Scientist: The target is a PAAR domain-containing protein from Burkholderiaceae.

Target sequence: MMQDRKTKKIYVAAFEGAKTANGGEVVKGSGNQSYDGRPIVRVGDVATCQDGSTAVIMAGAGKACESAGVPVALIGSPLSNGDTIVFSPVTALEFHESADKSILGLLDPAYYSVRA

Starting binder sequence: DELSEEELENEMYEEMIELNKRIWKVLEKKGVSEEDKAMVKMMAKMFLKEMKKYMKKFPKLAEQFKMAAKVMEEEVKKLEQ

Structure prediction before any mutation:
Amino acid sequence: MMQDRKTKKIYVAAFEGAKTANGGEVVKGSGNQSYDGRPIVRVGDVATCQDGSTAVIMAGAGKACESAGVPVALIGSPLSNGDTIVFSPVTALEFHESADKSILGLLDPAYYSVRA
Amino acid sequence: DELSEEELENEMYEEMIELNKRIWKVLEKKGVSEEDKAMVKMMAKMFLKEMKKYMKKFPKLAEQFKMAAKVMEEEVKKLEQ
Repeated sequence: MMQDRKTKKIYVAAFEGAKTANGGEVVKGSGNQSYDGRPIVRVGDVATCQDGSTAVIMAGAGKACESAGVPVALIGSPLSNGDTIVFSPVTALEFHESADKSILGLLDPAYYSVRA
Repeated sequence: DELSEEELENEMYEEMIELNKRIWKVLEKKGVSEEDKAMVKMMAKMFLKEMKKYMKKFPKLAEQFKMAAKVMEEEVKKLEQ
């Protein structure tokens, strides 16, 4: 248990080209920030799976980091098919969560509704 | 001296992040050195070895990060072109 001491946990935003654990790829990021020609990935973006099907990014940075009002995706973001983002080709944007102050909506699929 | 499942998850997540950051720094460079390749290859091997160590105690968590480690190894292999 963390006594009166802050524990710093680091989160990294995912950028276009991010890879998922099951071998999928986010081929198109929808965000309005870019790095090295790669737009930032947001909740609601899709990964293209190895079989050609798609899965939707369900959660990300919550209130800590948004692009045009939509939470950005993270390494660790869950997808609708149970996959997760595990790699980003750019790691230029990171932020921290202290153990004594949680970030609203962080990795919470209920925070931002991904609906048709 | 033994980590809780939550503490281990946090450590493994941070190691995954650090490995990704190292790969990105190498990708930024013009001319990838043999030292850079060796460093990221070693980090990926150590990460996978750590996951195997915890496979009996926390099999679901270890399998999750083992899959991530294999993705990272594939990205490292692209540097060896």

Colleague: Each effect I describe is judged from a predicted complex, so both structures and outcomes are computed, not measured.

Scientist: Can I order the binder's tryptophan 24 to alanine mutant without worrying about losing binding?

Colleague: Yes, binding is predicted to improve. Trp24, on helix 1, lies against the target's Tyr35, Val90, Thr91 and Ala92, whereas alanine only grazes its Ser88, Pro89 and Thr91. Lost contacts don't explain a gain, though the bulky ring may keep the helix from settling against this loop. This mutant becomes the working design.

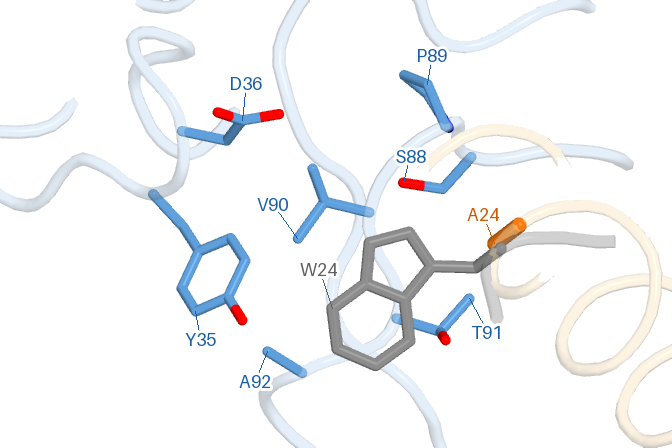
Tryptophan 24 to alanine, with the old side chain gray, the new one orange, and target residues including Tyr35, Pro89 and Thr91 blue. The close-ups each come from a single predicted structure, whose polar contacts are dashed; the text goes by what most predictions agree on, which may be fewer bonds.

Scientist: Is the glutamate 75 to tyrosine mutant a poorer binder than the working design?

Colleague: Yes, it is predicted to be poorer. Glu75, on helix 3, forms a salt bridge with target Lys19 and rests against target Phe87. Tyrosine touches both but carries no charge, so the missing bridge is the likely cost. Glu75 stays.

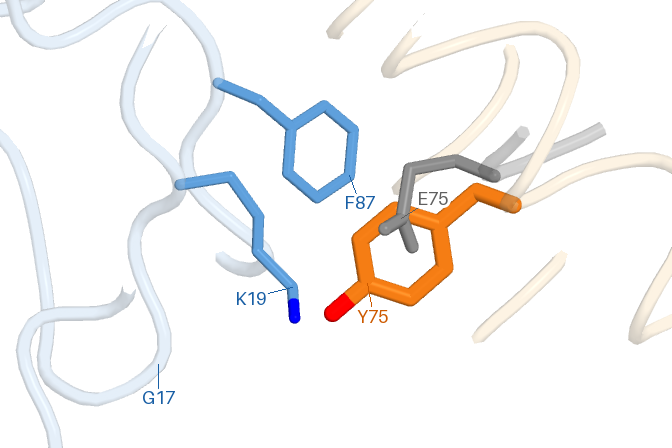
Glutamate 75 to tyrosine, beside target Lys19 and Phe87.

Scientist: My supervisor asks whether the methionine 67 to asparagine version binds better than the working design. Does it?

Colleague: No, the predictions put them on par. Met67, on helix 3, meets the target's Ala21 and Asn22. The shorter asparagine keeps only Ala21, while binder Ala24 settles against target Thr91. The Asn22 contact seems dispensable, but the working design keeps methionine.

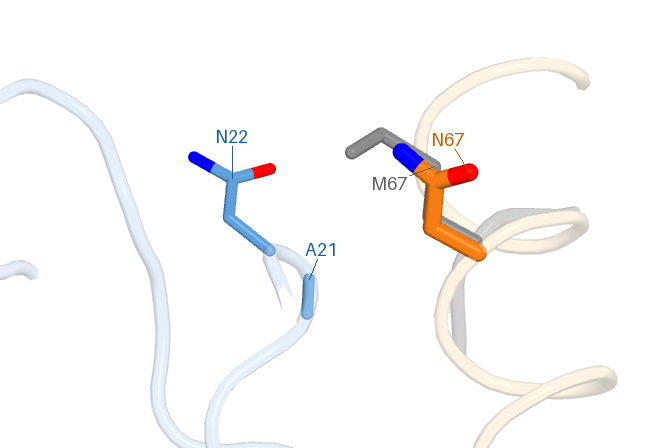
Methionine 67 to asparagine, near target Ala21 and Asn22.

Scientist: Can I order isoleucine 17 to alanine together with glutamate 75 to tyrosine without losing binding?

Colleague: No, predicted binding drops sharply. In the working design, Ile17 on helix 1 nestles against target Val12 and Ile75, and Glu75 pairs with target Lys19. The mutant cannot be placed reliably, so its contacts are unknown. Tyrosine 75 alone costs less, which suggests that trimming Ile17 removes important hydrophobic packing.

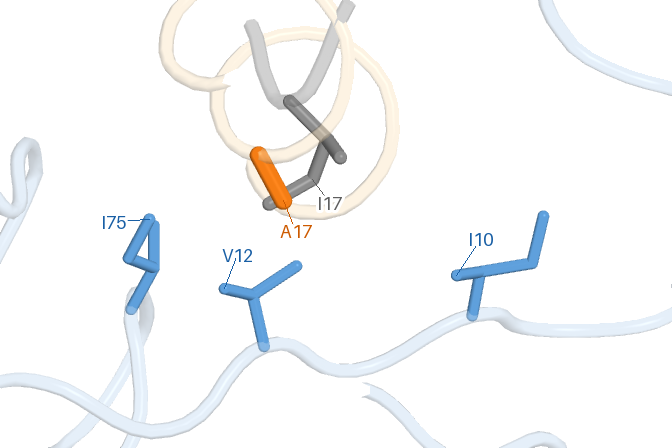
Isoleucine 17 to alanine, with target Ile10, Val12 and Ile75.

Scientist: Does glutamate 14 to tyrosine with alanine 68 to proline make a poorer binder?

Colleague: Yes, far poorer in the prediction, with no trustworthy bound arrangement. Binder Glu14 only brushes target Lys8, while binder Ala68 sits against target Val86. Proline lacks the backbone hydrogen bond donor a helix needs and could distort helix 3, but its effect can't be separated from the tyrosine's.

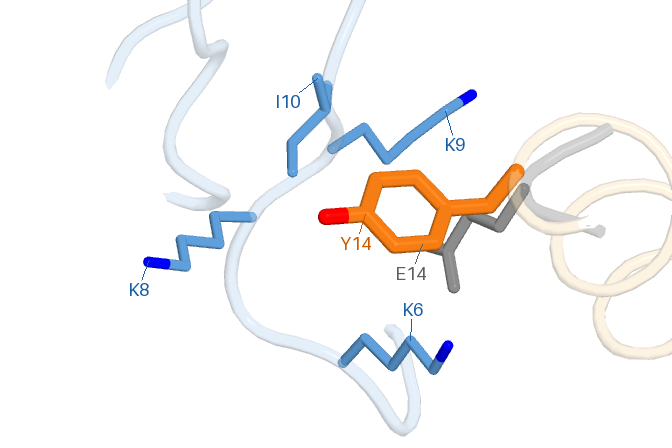
Glutamate 14 to tyrosine, overlaid on the earlier design's pose near target Lys8 and Lys9.

Scientist: Is the tyrosine 13 to aspartate version a better binder than the working design?

Colleague: No, it is expected to be much poorer. Tyr13, on helix 1, leans on target Tyr11 and Ile75 and hydrogen bonds to the backbone of Ile75. With aspartate, the binder's placement becomes uncertain. A short, charged side chain probably can neither cover that hydrophobic surface nor replace the hydrogen bond.

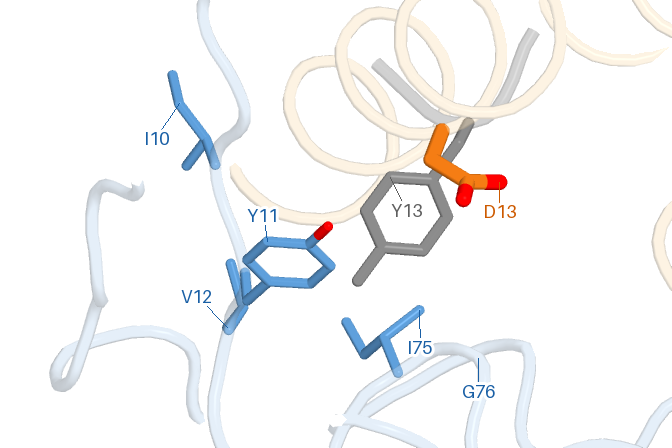
Tyrosine 13 to aspartate, beside target Tyr11 and Ile75.

Scientist: Can I order asparagine 20 to histidine plus alanine 68 to tryptophan without risking binding?

Colleague: No, binding is predicted to fall steeply. Asn20, on helix 1, touches target Ile75 and Phe87 and hydrogen bonds to the backbone of target Ser88, while Ala68 faces target Val86. Both replacements are larger and may crowd the interface, but the modelled complex is too uncertain to show their contacts.

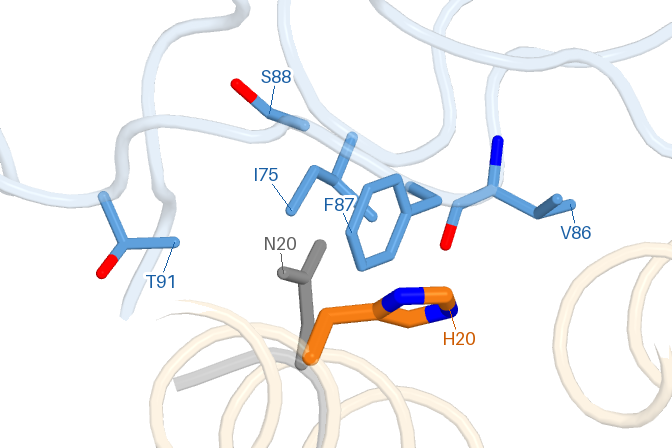
Asparagine 20 to histidine, superimposed on the earlier design's pose by target Ile75, Phe87 and Ser88.

Scientist: Take asparagine 20 to leucine, lysine 21 to tyrosine, methionine 67 to isoleucine and alanine 68 to valine. Is that mutant a poorer binder?

Colleague: Yes, computed binding is far poorer, and no dependable pose emerges. Leucine cannot reproduce Asn20's hydrogen bond to target Ser88. Binder Lys21 rests on target Thr91 and forms a salt bridge with target Glu94, which tyrosine cannot make. On helix 3, the branched isoleucine and valine might fit badly by target Ala21 and Val86. Any of these could contribute.

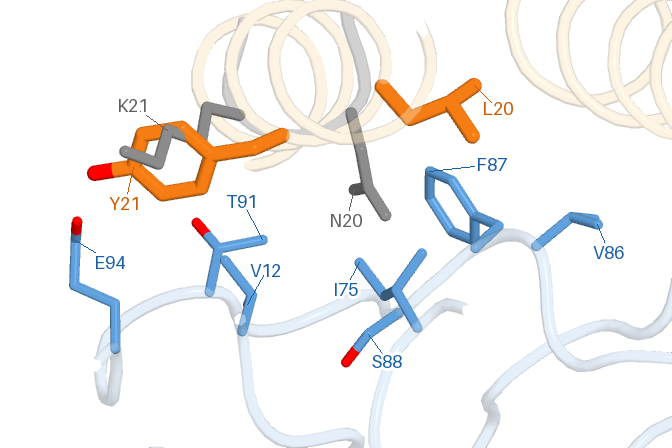
Lysine 21 to tyrosine and asparagine 20 to leucine, laid over the earlier design's pose near target Ser88, Thr91 and Glu94.

Scientist: Does glutamate 6 to phenylalanine with methionine 16 to arginine bind better than the working design?

Colleague: No, it is predicted to bind far worse. Position 6 has no lasting partner with either residue. Met16, on helix 1, covers target Val86, whereas arginine merely skims the target's Ile75, Gly76, Ile85 and Val86. Binder Glu75 gains some contact with target Lys19. A charge on that hydrophobic patch is the plausible problem, though it isn't tested alone.

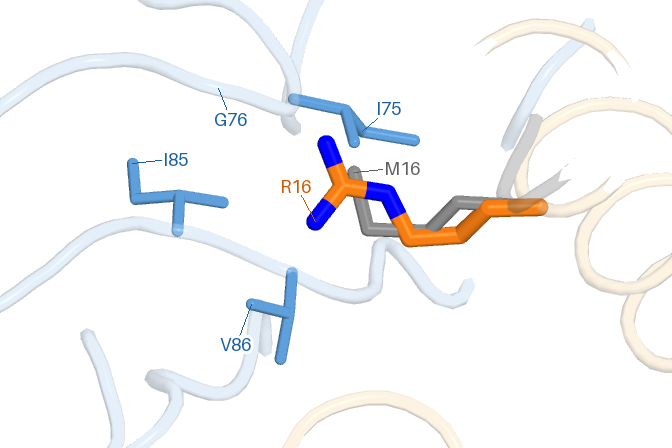
Methionine 16 to arginine, with target Ile75, Gly76, Ile85 and Val86.

Scientist: Can I order glutamine 64 to phenylalanine and methionine 72 to phenylalanine without worrying about binding?

Colleague: Yes, predicted binding improves. Both lie on helix 3. Gln64 has no consistent contact, but Phe64 reaches the target's Ala21, Thr84 and Val86. Phe72 keeps methionine's contact with target Phe87 and adds Val86. The rings probably bury more of this largely nonpolar surface. Neither can be credited alone, and both enter the working design.

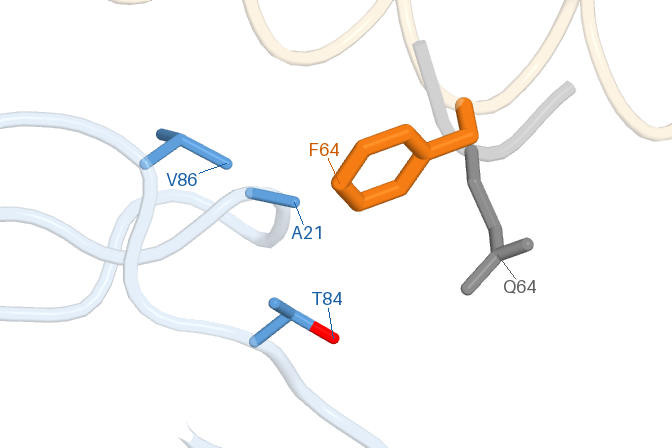
Glutamine 64 to phenylalanine, beside target Ala21, Thr84 and Val86.

Scientist: Is tyrosine 13 to leucine with phenylalanine 64 to glutamate a poorer binder than that design?

Colleague: Yes, it is modelled as poorer. Leu13 loses tyrosine's packing and backbone hydrogen bond with target Ile75, and Glu64 lets go of target Ala21, Thr84 and Val86. Neither finds another partner. Leucine probably lacks the reach, and glutamate likely prefers water to that surface, so both rings stay.

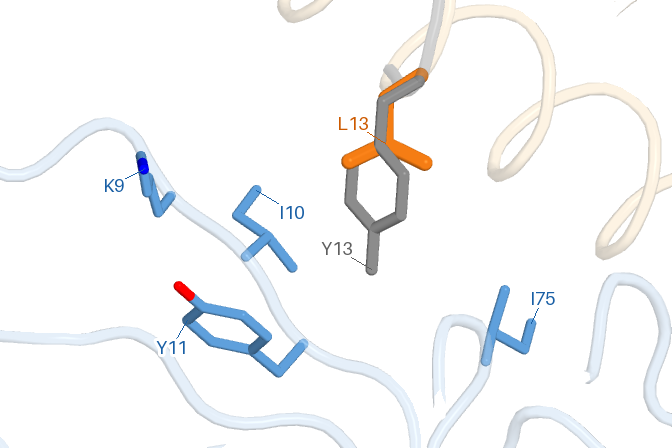
Tyrosine 13 to leucine, near target Tyr11 and Ile75.

Scientist: My supervisor also asks about glutamate 6 to tryptophan, isoleucine 17 to histidine, isoleucine 23 to tyrosine and valine 71 to methionine together. Is that a better binder?

Colleague: No, it is a far poorer one in the prediction, and its pose shifts. Unlike Glu6, Trp6 reaches the target, along Thr7 to Lys9 and Glu97 to Ala99. His17 keeps target Val12 but trades Ile75 for Ile10, hydrogen bonding to its backbone. Tyr23 still meets target Phe87. Met71 keeps target Val86 and swaps Lys19 and Ala21 for Phe87.

Binder Glu9 and Asn10 gain polar links to target Lys9 and Lys8, respectively. However, binder Tyr13 loses its hydrogen bond, Met16 leaves target Val86, and Met67 leaves target Asn22. New contacts at the edge apparently can't make up for a disturbed center.

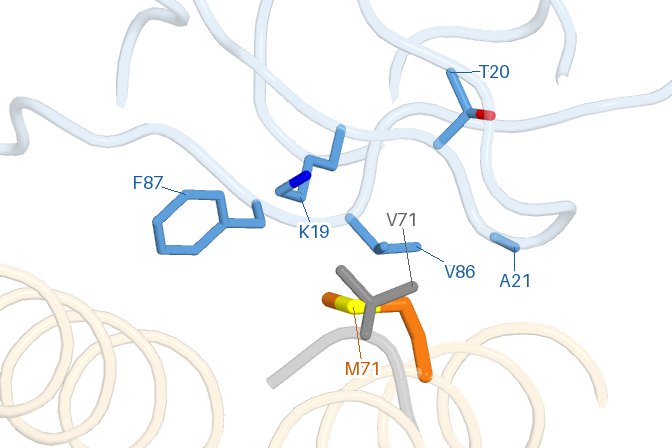
Valine 71 to methionine, with target Lys19, Ala21, Val86 and Phe87.

Scientist: Can I order asparagine 10 to aspartate, glutamate 28 to arginine, aspartate 36 to glutamate and glutamate 50 to lysine in one binder without losing binding?

Colleague: Yes, binding is expected to improve. On helix 1, Asn10 scarcely reaches target Lys9, and Glu28 only grazes target Asp36. Asp10 and Arg28 form salt bridges with those respective partners. The binder's own positions 36 and 50, on helix 2, have no regular target contact before or after. The bridges are the likeliest explanation, though no mutation is isolated, and all four join the working design.

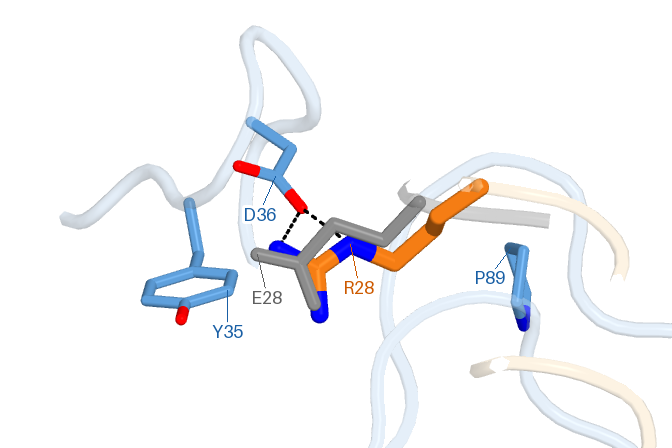
Glutamate 28 to arginine, near target Tyr35, Asp36 and Pro89.

Scientist: Is a mutant with tyrosine 13 to phenylalanine, asparagine 20 to serine, phenylalanine 64 to tyrosine and phenylalanine 72 to serine a poorer binder?

Colleague: Yes, predicted binding is much poorer. Phe13 lies against target Tyr11, Ile75 and Gly76, and Ser20 still touches target Phe87, but the hydrogen bonds to the target backbone at Ile75 and Ser88 are gone. Tyr64 keeps target Thr84 and Val86 while losing Ala21, and Ser72 no longer reaches Phe87. The losses in hydrogen bonding and packing may add up.

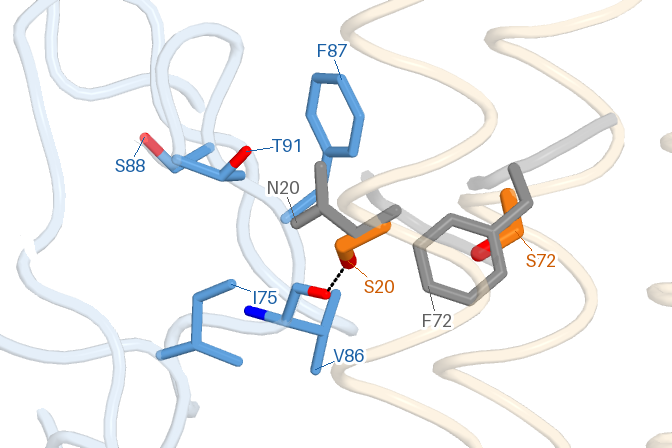
Asparagine 20 to serine and phenylalanine 72 to serine, around target Val86, Phe87 and Ser88.

Scientist: Is the phenylalanine 65 to tryptophan version a better binder than the working design?

Colleague: No, it is computed to be poorer. Neither ring at this helix 3 position holds a contact with the target, and binder Phe72 even gains one with target Val86. The contacts don't explain the drop. Phe65 stays.

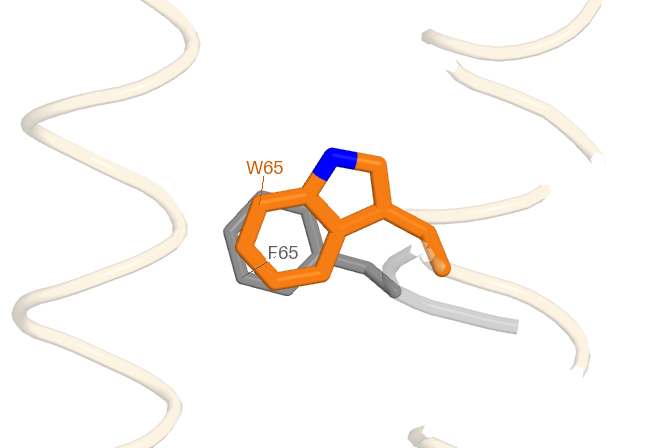
Phenylalanine 65 to tryptophan, with no target residue near enough to draw.

Scientist: Can I order leucine 27 to phenylalanine without worrying about losing binding?

Colleague: No, binding is predicted to drop. Either residue at this helix 1 position only brushes target Phe87, and in the mutant, binder Ala24 loses its contact with target Pro89. The larger ring may nudge the helix away from that loop, so Leu27 stays.

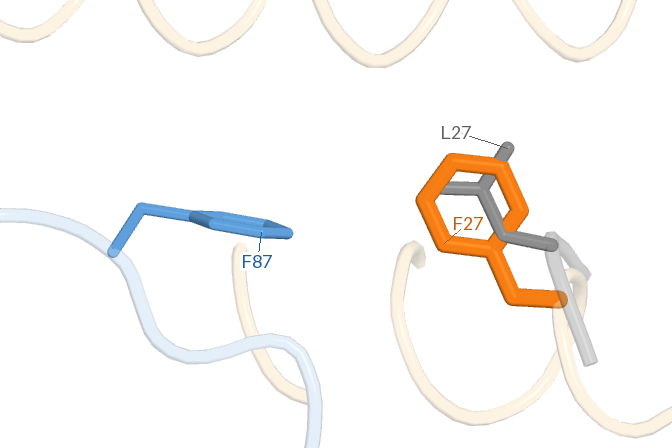
Leucine 27 to phenylalanine, beside target Phe87.

Scientist: Which design comes out best overall?

Colleague: The one carrying tryptophan 24 to alanine, glutamine 64 and methionine 72 to phenylalanine, asparagine 10 to aspartate, glutamate 28 to arginine, aspartate 36 to glutamate and glutamate 50 to lysine. It is predicted to bind far better than the start, with a confidently modelled interface.

Its sequence is: DELSEEELEDEMYEEMIELNKRIAKVLRKKGVSEEEKAMVKMMAKMFLKKMKKYMKKFPKLAEFFKMAAKVFEEEVKKLEQ

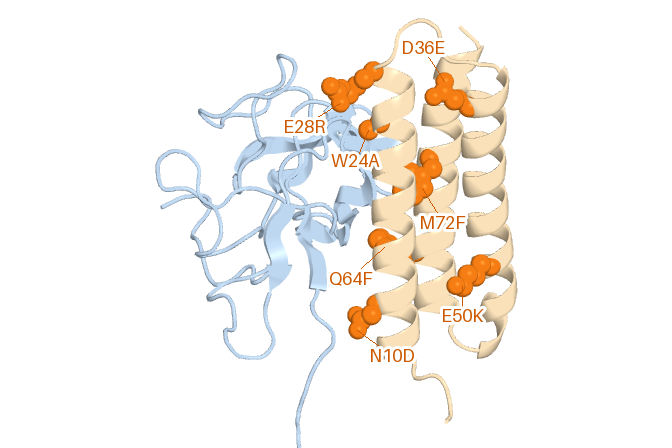
The whole final complex, with the target pale blue, the binder pale orange, and side chains that differ from the start as orange spheres.

Scientist: So what does this target want from a binder?

Colleague: The predictions favor hydrophobic cover over the target's Val12, Ala21, Ile75, Val86 and Phe87. The binder supplies it through Met16, Ile17 and Ile23 on helix 1, and Phe64, Ala68, Val71 and Phe72 on helix 3. They also favor side chains that hydrogen bond to the target's backbone, namely Tyr13 and Asn20. Around that center they favor complementary charges, with binder Asp10, Lys21, Arg28 and Glu75 facing target Lys9, Glu94, Asp36 and Lys19, respectively.

Binder position 24 does better with alanine than tryptophan, and 67 tolerates asparagine. The predictions disfavor aspartate at 13, tyrosine at 75, and extra bulk at 27 or 65. Less certainly, because those mutations come in combinations, they argue against charge at 16 or 64, a small or polar residue at 17, replacing Asn20, and proline or larger side chains at 68.